# Editing a nanobody against a Jiulongibacter sediminis adhesin

Target adhesin, possibly a single domain: MVSFTETAKKKILEALSQPGISESYALRLGLSGGACAGKYIIGFDQKAADDDKYFIDGIPVIIAKKHLMYLMGKKVDYKTENNESFFGIE

Starting nanobody: QVQLQESGGGLVQAGGSLRLTCALSERLRFVYIIGWFRQPPGKEREFVASLNWFDGSTHYTDSVKGRFTISRDNAENTLYLQMNSLKTEDTAVYYCAATYLVNPRSAEDYDYWGQGTQVTVSS

Folding the sequences together gives this model.
């Protein structure tokens, strides 16, 4: 299953506690385009019919069924490059 | 259903100001990155500014730094672009755009787009 670094977990949990984010929202992890493109997506979203929901390290996570196999064993990190902070999935 | 809707465009004289507004649908309320692109006449769309929802950080293309400010109103689920000291070269259709892509580099990496609002800067 997907794992999170301590920095990524902290950032995600802080974001989830912001006003206006309801319990219907979860962290979406997935892919954009074809699986061979290797482009990962992240953000908060509501569960859709094609999603399964997981609870990982205290984080509610949603993943489209067709994306799960490409996320297995991946690690989510939050890092800084050129004074810009962003998530990375590897 | 419309997911992003721009407004606030119009005709303005050089040196003037405009404030563009982008209303986001509830589904995009917590999208990862949102921003503004523009398409000048006869040119490709180009990046203007972006805002990272997770940490509030902002980024601007060099030609607008110090003149444009991107901001977000979480209560109204609205993104703004304040444009000051406008120049004729700022004339373009301005687009609000959003993406969940982990490391977006260009317009191709944005999946959600508004219809655009025309900004015309006259000399």
């Amino acid at each position: 299953m997907v794992s999170f670094t301590e920095t990524a977990k902290k950032k995600i949990l802080e974001a989830l506690s912001q006003p206006g984010i309801s319990e219907s929202y979860a962290l979406r992890l997935g892919l954009s385009g074809g699986a061979c493109a290797g482009k990962y997506i992240i953000g908060f979203d509501q569960k859709a019919a094609d999603d399964d929901k997981y609870f990982i390290d205290g984080i509610p996570v949603i993943i489209a069924k067709k994306h799960l196999m490409y996320l297995m064993g991946k690690k989510v990190d939050y890092k800084t490059e050129n004074n810009e902070s962003f998530f990375g999935i590897e | 259903q419309v997911q992003l809707q721009e407004s606030g465009g119009g005709l303005v004289q050089a040196g003037g100001s405009l404030r563009l507004t982008c209303a986001l649908s509830e589904r995009l309320r917590f999208v990862y990155i949102i921003g503004w692109f523009r398409q000048p006449p006869g040119k490709e769309r180009e990046f203007v500014a972006s805002l990272n929802w997770f940490d509030g950080s902002t980024h601007y293309t060099d030609s607008v730094k110090g003149r444009f400010t991107i901001s977000r109103d979480n209560a109204e689920n609205t993104l703004y672009l304040q444009m000051n000291s406008l120049k004729t070269e700022d004339t373009a259709v301005y687009y609000c755009a959003a993406t969940y892509l982990v490391n977006p580099r260009s317009a191709e990496d944005y999946d959600y787009w508004g219809q655009g609002t025309q900004v015309t800067v006259s000399s």

The target site centres on a strand running from Tyr40 to Asp45, with further strand residues including Tyr78 and Glu84 to Phe87, a helix bearing Ala15, and loop residues Gln18 to Ile21.

All structures and binding outcomes here are computer predictions, not measurements. Numbering is sequential along each chain, not an antibody scheme. Edits are always to the binder, and each candidate is compared with the parent sequence, the best design so far.

## 1. Arg29Thr

Arg29 in CDR1 only grazes the target's Tyr25. Does Arg29Thr help, hurt or make no difference?

Prediction: It hurts badly, and no reliable pose emerges. So faint a contact does not explain the loss.

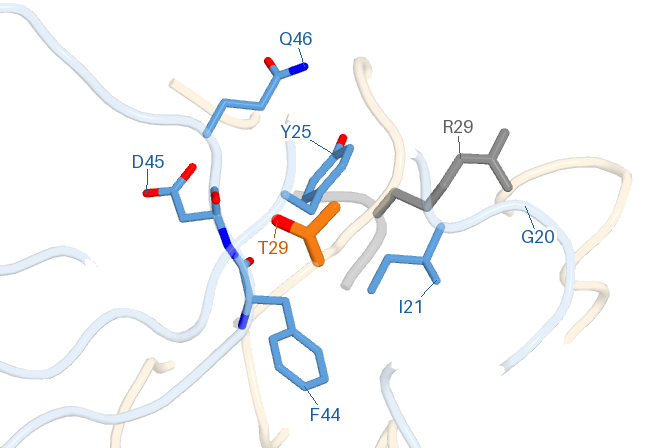
Arg29Thr, laid onto the parent's pose near target Tyr25 and Phe44, with the old side chain gray, the new one orange and target residues blue. Dashes in these pictures mark polar contacts in a single prediction; a bond that most other predictions lack is treated as absent in the text.

## 2. Phe54Trp

Phe54 in CDR2 nestles among the target's Ala15, Leu27, Gly43, Phe44 and Phe87. Would you keep Phe54Trp or drop it?

Prediction: Drop it; binding suffers greatly. The complex no longer models convincingly, probably because the larger ring overfills this hydrophobic pocket.

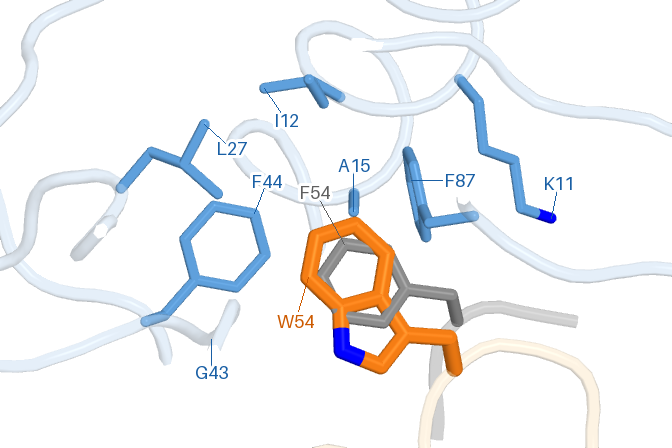
Phe54Trp with target Ala15, Leu27, Phe44 and Phe87.

## 3. Phe30Tyr and Asp55Ile

Phe30 lies against the target's Gly20, Ile21, Tyr25 and Phe44, pairing backbones with Phe44. Asp55 hydrogen-bonds to target Tyr78. Will these edits let the binder engage more strongly?

Prediction: No, less strongly, and the pose is uncertain. Tyrosine adds a hydroxyl in greasy surroundings and isoleucine cannot make aspartate's bond; either could be responsible.

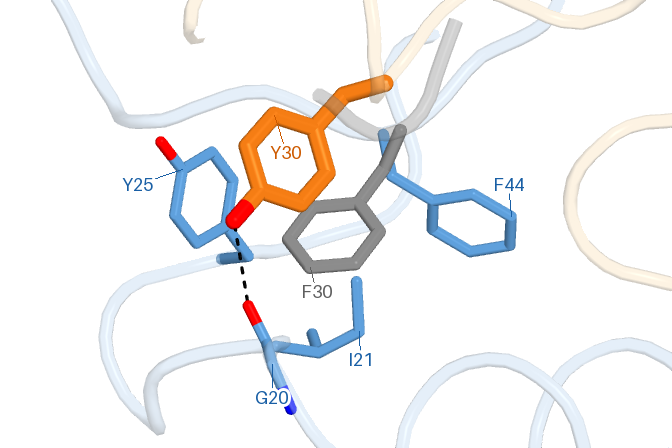
Phe30Tyr with target Gly20, Ile21, Tyr25 and Phe44.

## 4. Phe54Trp and Asp55Arg

Phe54 fills the pocket while Asp55 bonds to target Tyr78. Will the target be bound less tightly after both change?

Prediction: Yes, far less tightly, with no dependable pose. Tryptophan alone is already damaging, so the charge reversal cannot be judged.

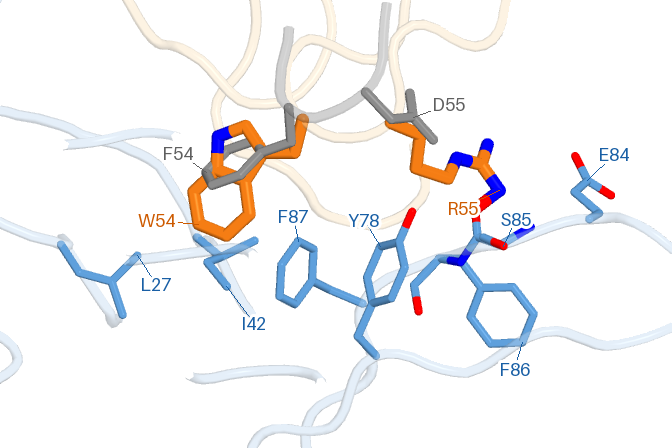
Phe54Trp and Asp55Arg with target Leu27, Tyr78 and Phe87.

## 5. Arg29Phe and Leu101Ser

Arg29 brushes target Tyr25, and Leu101 in CDR3 rests on target Lys39. Is this pair helpful, harmful or neutral?

Prediction: Neutral, and the parent sequence stays. Phe29 finds no lasting contact, Ser101 skims the target's Ser32 and Lys39 to Ile41, and binder Phe30 loses its packing on Phe44. Neither Arg29's charge nor Leu101's bulk seems essential.

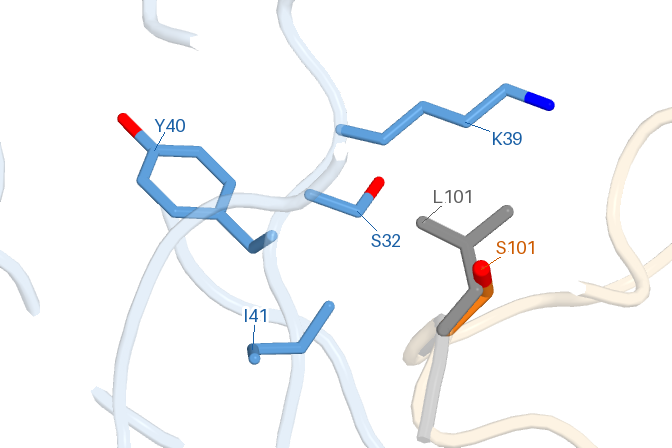
Leu101Ser with target Ser32, Lys39, Tyr40 and Ile41.

## 6. Tyr32Leu and Leu101Ser

Tyr32 in CDR1 packs against the target's Ile42 and Phe87 and hydrogen-bonds to Phe87's backbone. Leu101 meets target Lys39. Is this candidate one to keep?

Prediction: Drop it; binding falls sharply and no clear pose forms. Since Ser101 is tolerated in candidate 5, losing tyrosine's ring and hydroxyl is the likelier cause.

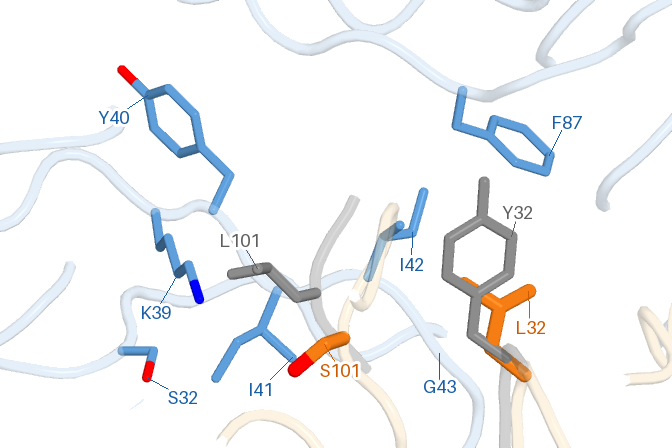
Tyr32Leu and Leu101Ser with target Lys39, Ile42 and Phe87.

## 7. Val31Ala and Tyr100Arg

Val31 has no stable target contact. Tyr100 in CDR3 covers the target's Ile41 to Gly43 and pairs backbones with Ile42. Will the edited binder engage more strongly?

Prediction: Yes, more strongly, and both edits enter the parent sequence. Arg100 keeps the backbone bond, lies along Ile41 and forms a salt bridge with target Asp45, despite target Arg28's like charge nearby. The bridge plausibly helps, though Ala31, also without steady contact, may contribute.

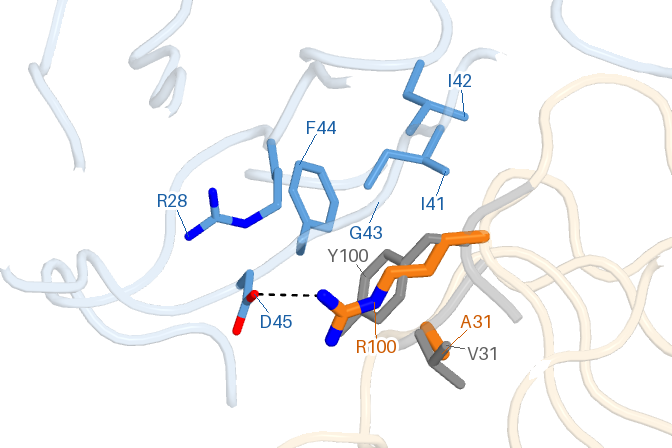
Tyr100Arg and Val31Ala with target Arg28, Ile41, Ile42 and Asp45.

## 8. Tyr32Phe and Asn103Gly

Tyr32 bonds to target Phe87's backbone, while Asn103 lightly touches target Phe86 and Phe87. Will these edits loosen binding?

Prediction: Yes, the target is bound less tightly. Phe32 packs against Ile42, Phe86 and Phe87 but lacks the bonding hydroxyl. Gly103 gains a backbone bond to Phe87, while binder Arg27 loses its salt bridge to Asp45. The missing hydroxyl or glycine's flexibility could be the cost.

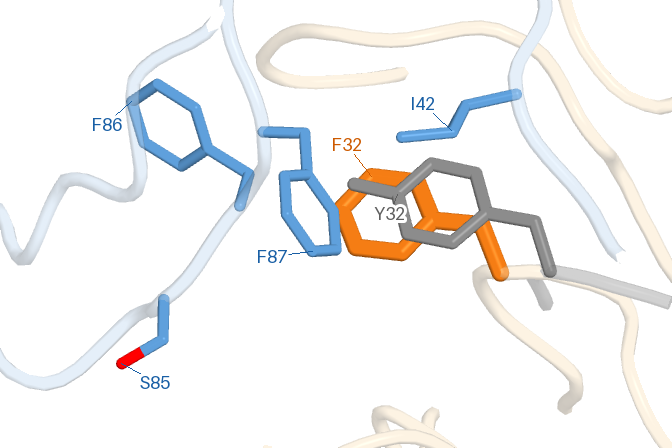
Tyr32Phe with target Ile42, Phe86 and Phe87.

## 9. Trp53Met

Trp53 in CDR2 leans on the target's Gln18, Ile21 and Phe44. How would you rate Trp53Met?

Prediction: It helps, and is carried forward. Met53 gives up that packing but hydrogen-bonds through its backbone to Gln18, and neighbouring Phe54 now reaches target Ile12. A slimmer side chain may let the loop settle deeper.

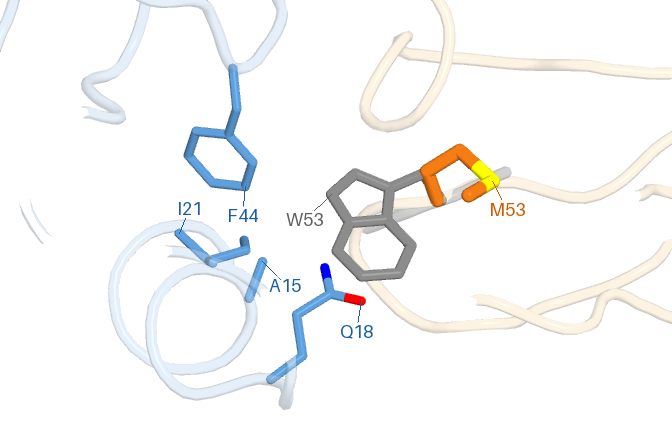
Trp53Met with target Ala15, Gln18, Ile21 and Phe44.

## 10. Ile33Gln and Asp55Ile

Ile33 makes no consistent target contact, and Asp55 bonds to target Tyr78. Keep this pair or drop it?

Prediction: Drop it; binding suffers badly. Gln33 stays off the target, Ile55 merely packs against Tyr78 and Ser85, and binder Asn52 loses its bonds to both. Disrupting this polar cluster probably matters, though Gln33 could also unsettle the fold.

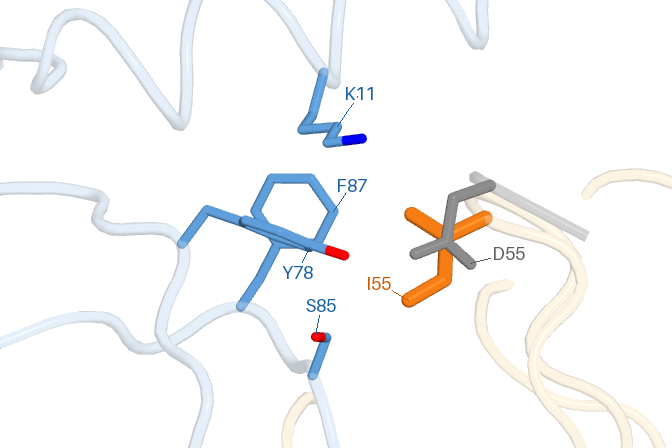
Asp55Ile with target Lys11, Tyr78 and Ser85.

## 11. Tyr32His and Asp109Phe

Tyr32 sits on target Ile42 and Phe87, and Asp109 in CDR3 forms a salt bridge with target Lys39. Will this candidate engage more strongly?

Prediction: No, much less strongly. His32 preserves the packing and the bond to Phe87's backbone, but Phe109 has no steady contact, and CDR2 loses bonds to target Tyr78 and Gln18. The broken salt bridge is a suspect, without clearing histidine.

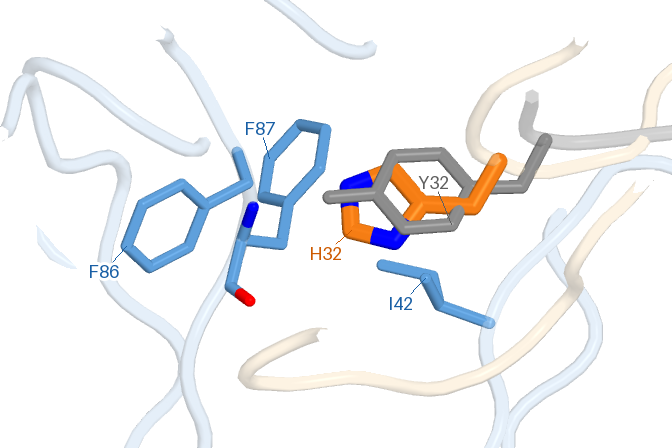
Tyr32His with target Ile42, Phe86 and Phe87.

## 12. Phe54Leu and Asp111Tyr

Phe54 occupies its pocket, now including target Ile12, and Asp111 grazes target Ser32. Will the target be held less tightly after these edits?

Prediction: Yes, far less tightly. The pose shifts, putting Leu54 on target Ile41 and Tyr111 on Gly20 and Ile21. Leucine may underfill the pocket, or the new tyrosine may favor another orientation.

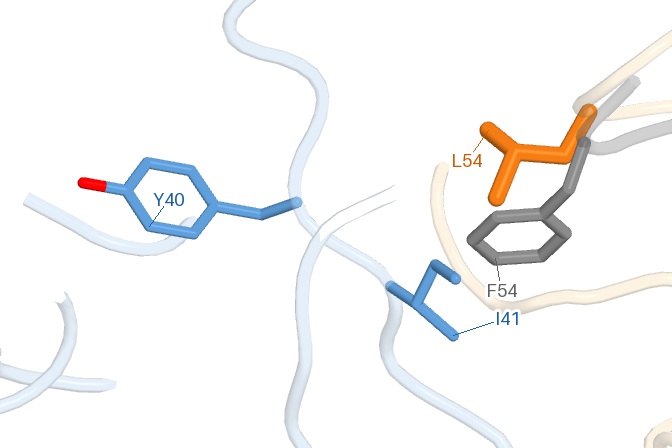
Phe54Leu with target Tyr40 and Ile41, the old binder laid onto the new pose.

## 13. Arg27Ser and Asn52Val

Arg27 now has no lasting target contact. Asn52 hydrogen-bonds to target Tyr78 and the backbone of Ser85. Do these edits help, hurt or change nothing?

Prediction: They hurt greatly. Neither new residue holds the target, and binder Phe30 slips off Ile21 and Tyr25. Valine cannot replace the amide's bonds, a likely but not isolated cause.

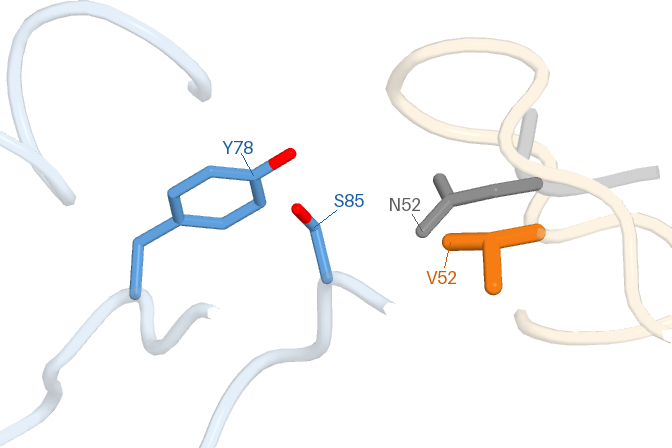
Asn52Val with target Tyr78 and Ser85.

## 14. Ile34His and Leu101Ser

Ile34 in CDR1 has no regular target contact, and Leu101 rests on target Lys39. Would you keep this candidate?

Prediction: Keep it; binding improves, and both edits join the parent sequence. His34 stays off the target and Ser101 only skims it, yet binder Ala31 gains a backbone bond to Phe44 and Phe30 reaches Gln18. The benefit looks indirect, perhaps from reseated loops, and neither edit can be credited alone.

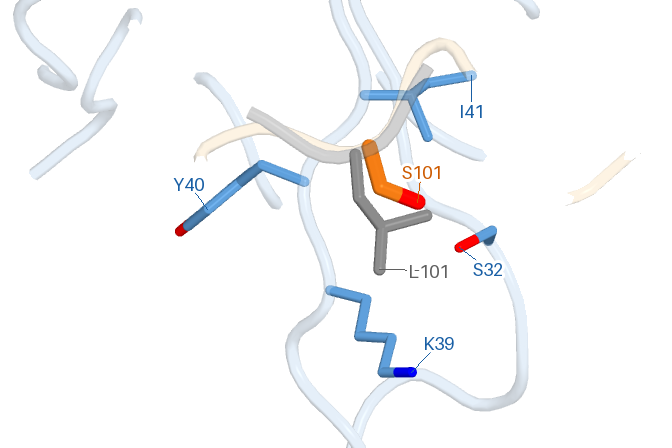
Leu101Ser with target Ser32, Lys39, Tyr40 and Ile41.

## 15. Arg100Trp

Arg100 lies along the target's central strand, bonding to the backbones of Ile42 and Phe44 and bridging to Asp45. Will tryptophan engage more strongly?

Prediction: No, less strongly. Trp100 covers Ile41 to Asp45 and keeps the Ile42 bond, but loses the salt bridge and the Phe44 bond. As with the original tyrosine, aromatic packing seems worth less here than arginine's polar contacts.

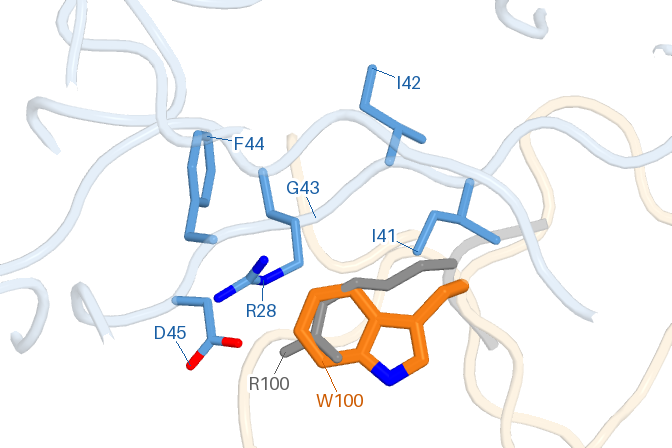
Arg100Trp with target Arg28, Ile42, Phe44 and Asp45.

## 16. Ile33Leu and Val102Thr

Ile33 now touches target Phe86. Val102 pairs backbones with target Tyr40 and packs against Tyr40, Ile41, Ile42 and Ile89. Will these edits weaken the hold?

Prediction: Yes, greatly. Thr102 keeps those contacts and adds a bond to Tyr40's backbone, but Leu33 leaves Phe86, and binder Ala31 and Asn52 lose their hydrogen bonds. A hydroxyl may suit this greasy patch poorly, or leucine may displace CDR1.

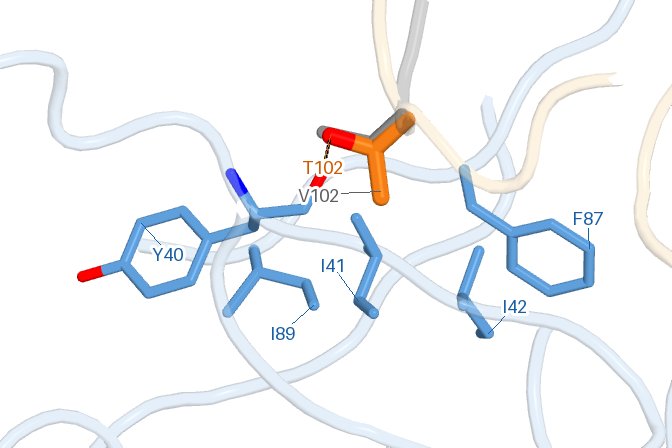
Val102Thr with target Tyr40, Ile42, Phe87 and Ile89.

## What this target wants

Candidate 14 is the overall best, carrying Val31Ala, Ile34His, Trp53Met, Tyr100Arg and Leu101Ser. Its interface is confidently modelled, and its predicted binding is far better than the start's.

Final nanobody: QVQLQESGGGLVQAGGSLRLTCALSERLRFAYIHGWFRQPPGKEREFVASLNMFDGSTHYTDSVKGRFTISRDNAENTLYLQMNSLKTEDTAVYYCAATRSVNPRSAEDYDYWGQGTQVTVSS

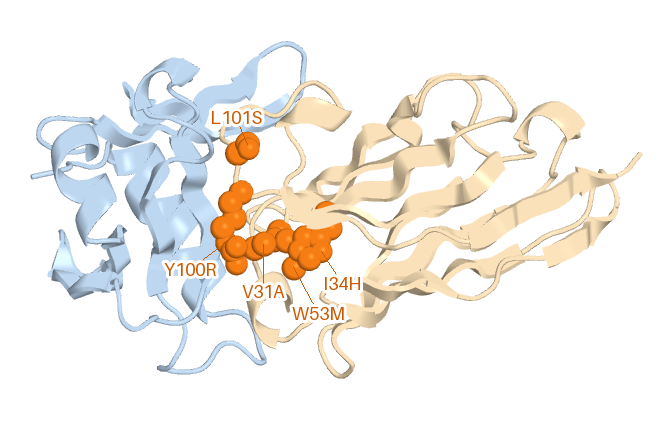
The final complex, target pale blue and binder pale orange, with side chains that differ from the start as orange spheres.

The predictions favor a binder that pairs backbones with the target's Tyr40, Ile42 and Phe44 and packs hydrophobic side chains around them: Phe30 by Ile21, Tyr32 by Phe87, Val102 by Ile89, and Phe54 in the pocket at Ala15 and Leu27. They favor flexible methionine over tryptophan at binder position 53, and allow a small residue at 101.

Polar partners complete the modelled interface: Arg100 for target Asp45, Asp109 for target Lys39, and Asn52 with Asp55 for target Tyr78. The predictions argue against tryptophan at 54 or 100 and threonine at 29. Less certainly, because the evidence comes from paired edits, they discourage replacing Tyr32 or Ile33, adding hydroxyls at 30 or 102, and trading those polar partners for hydrophobic residues.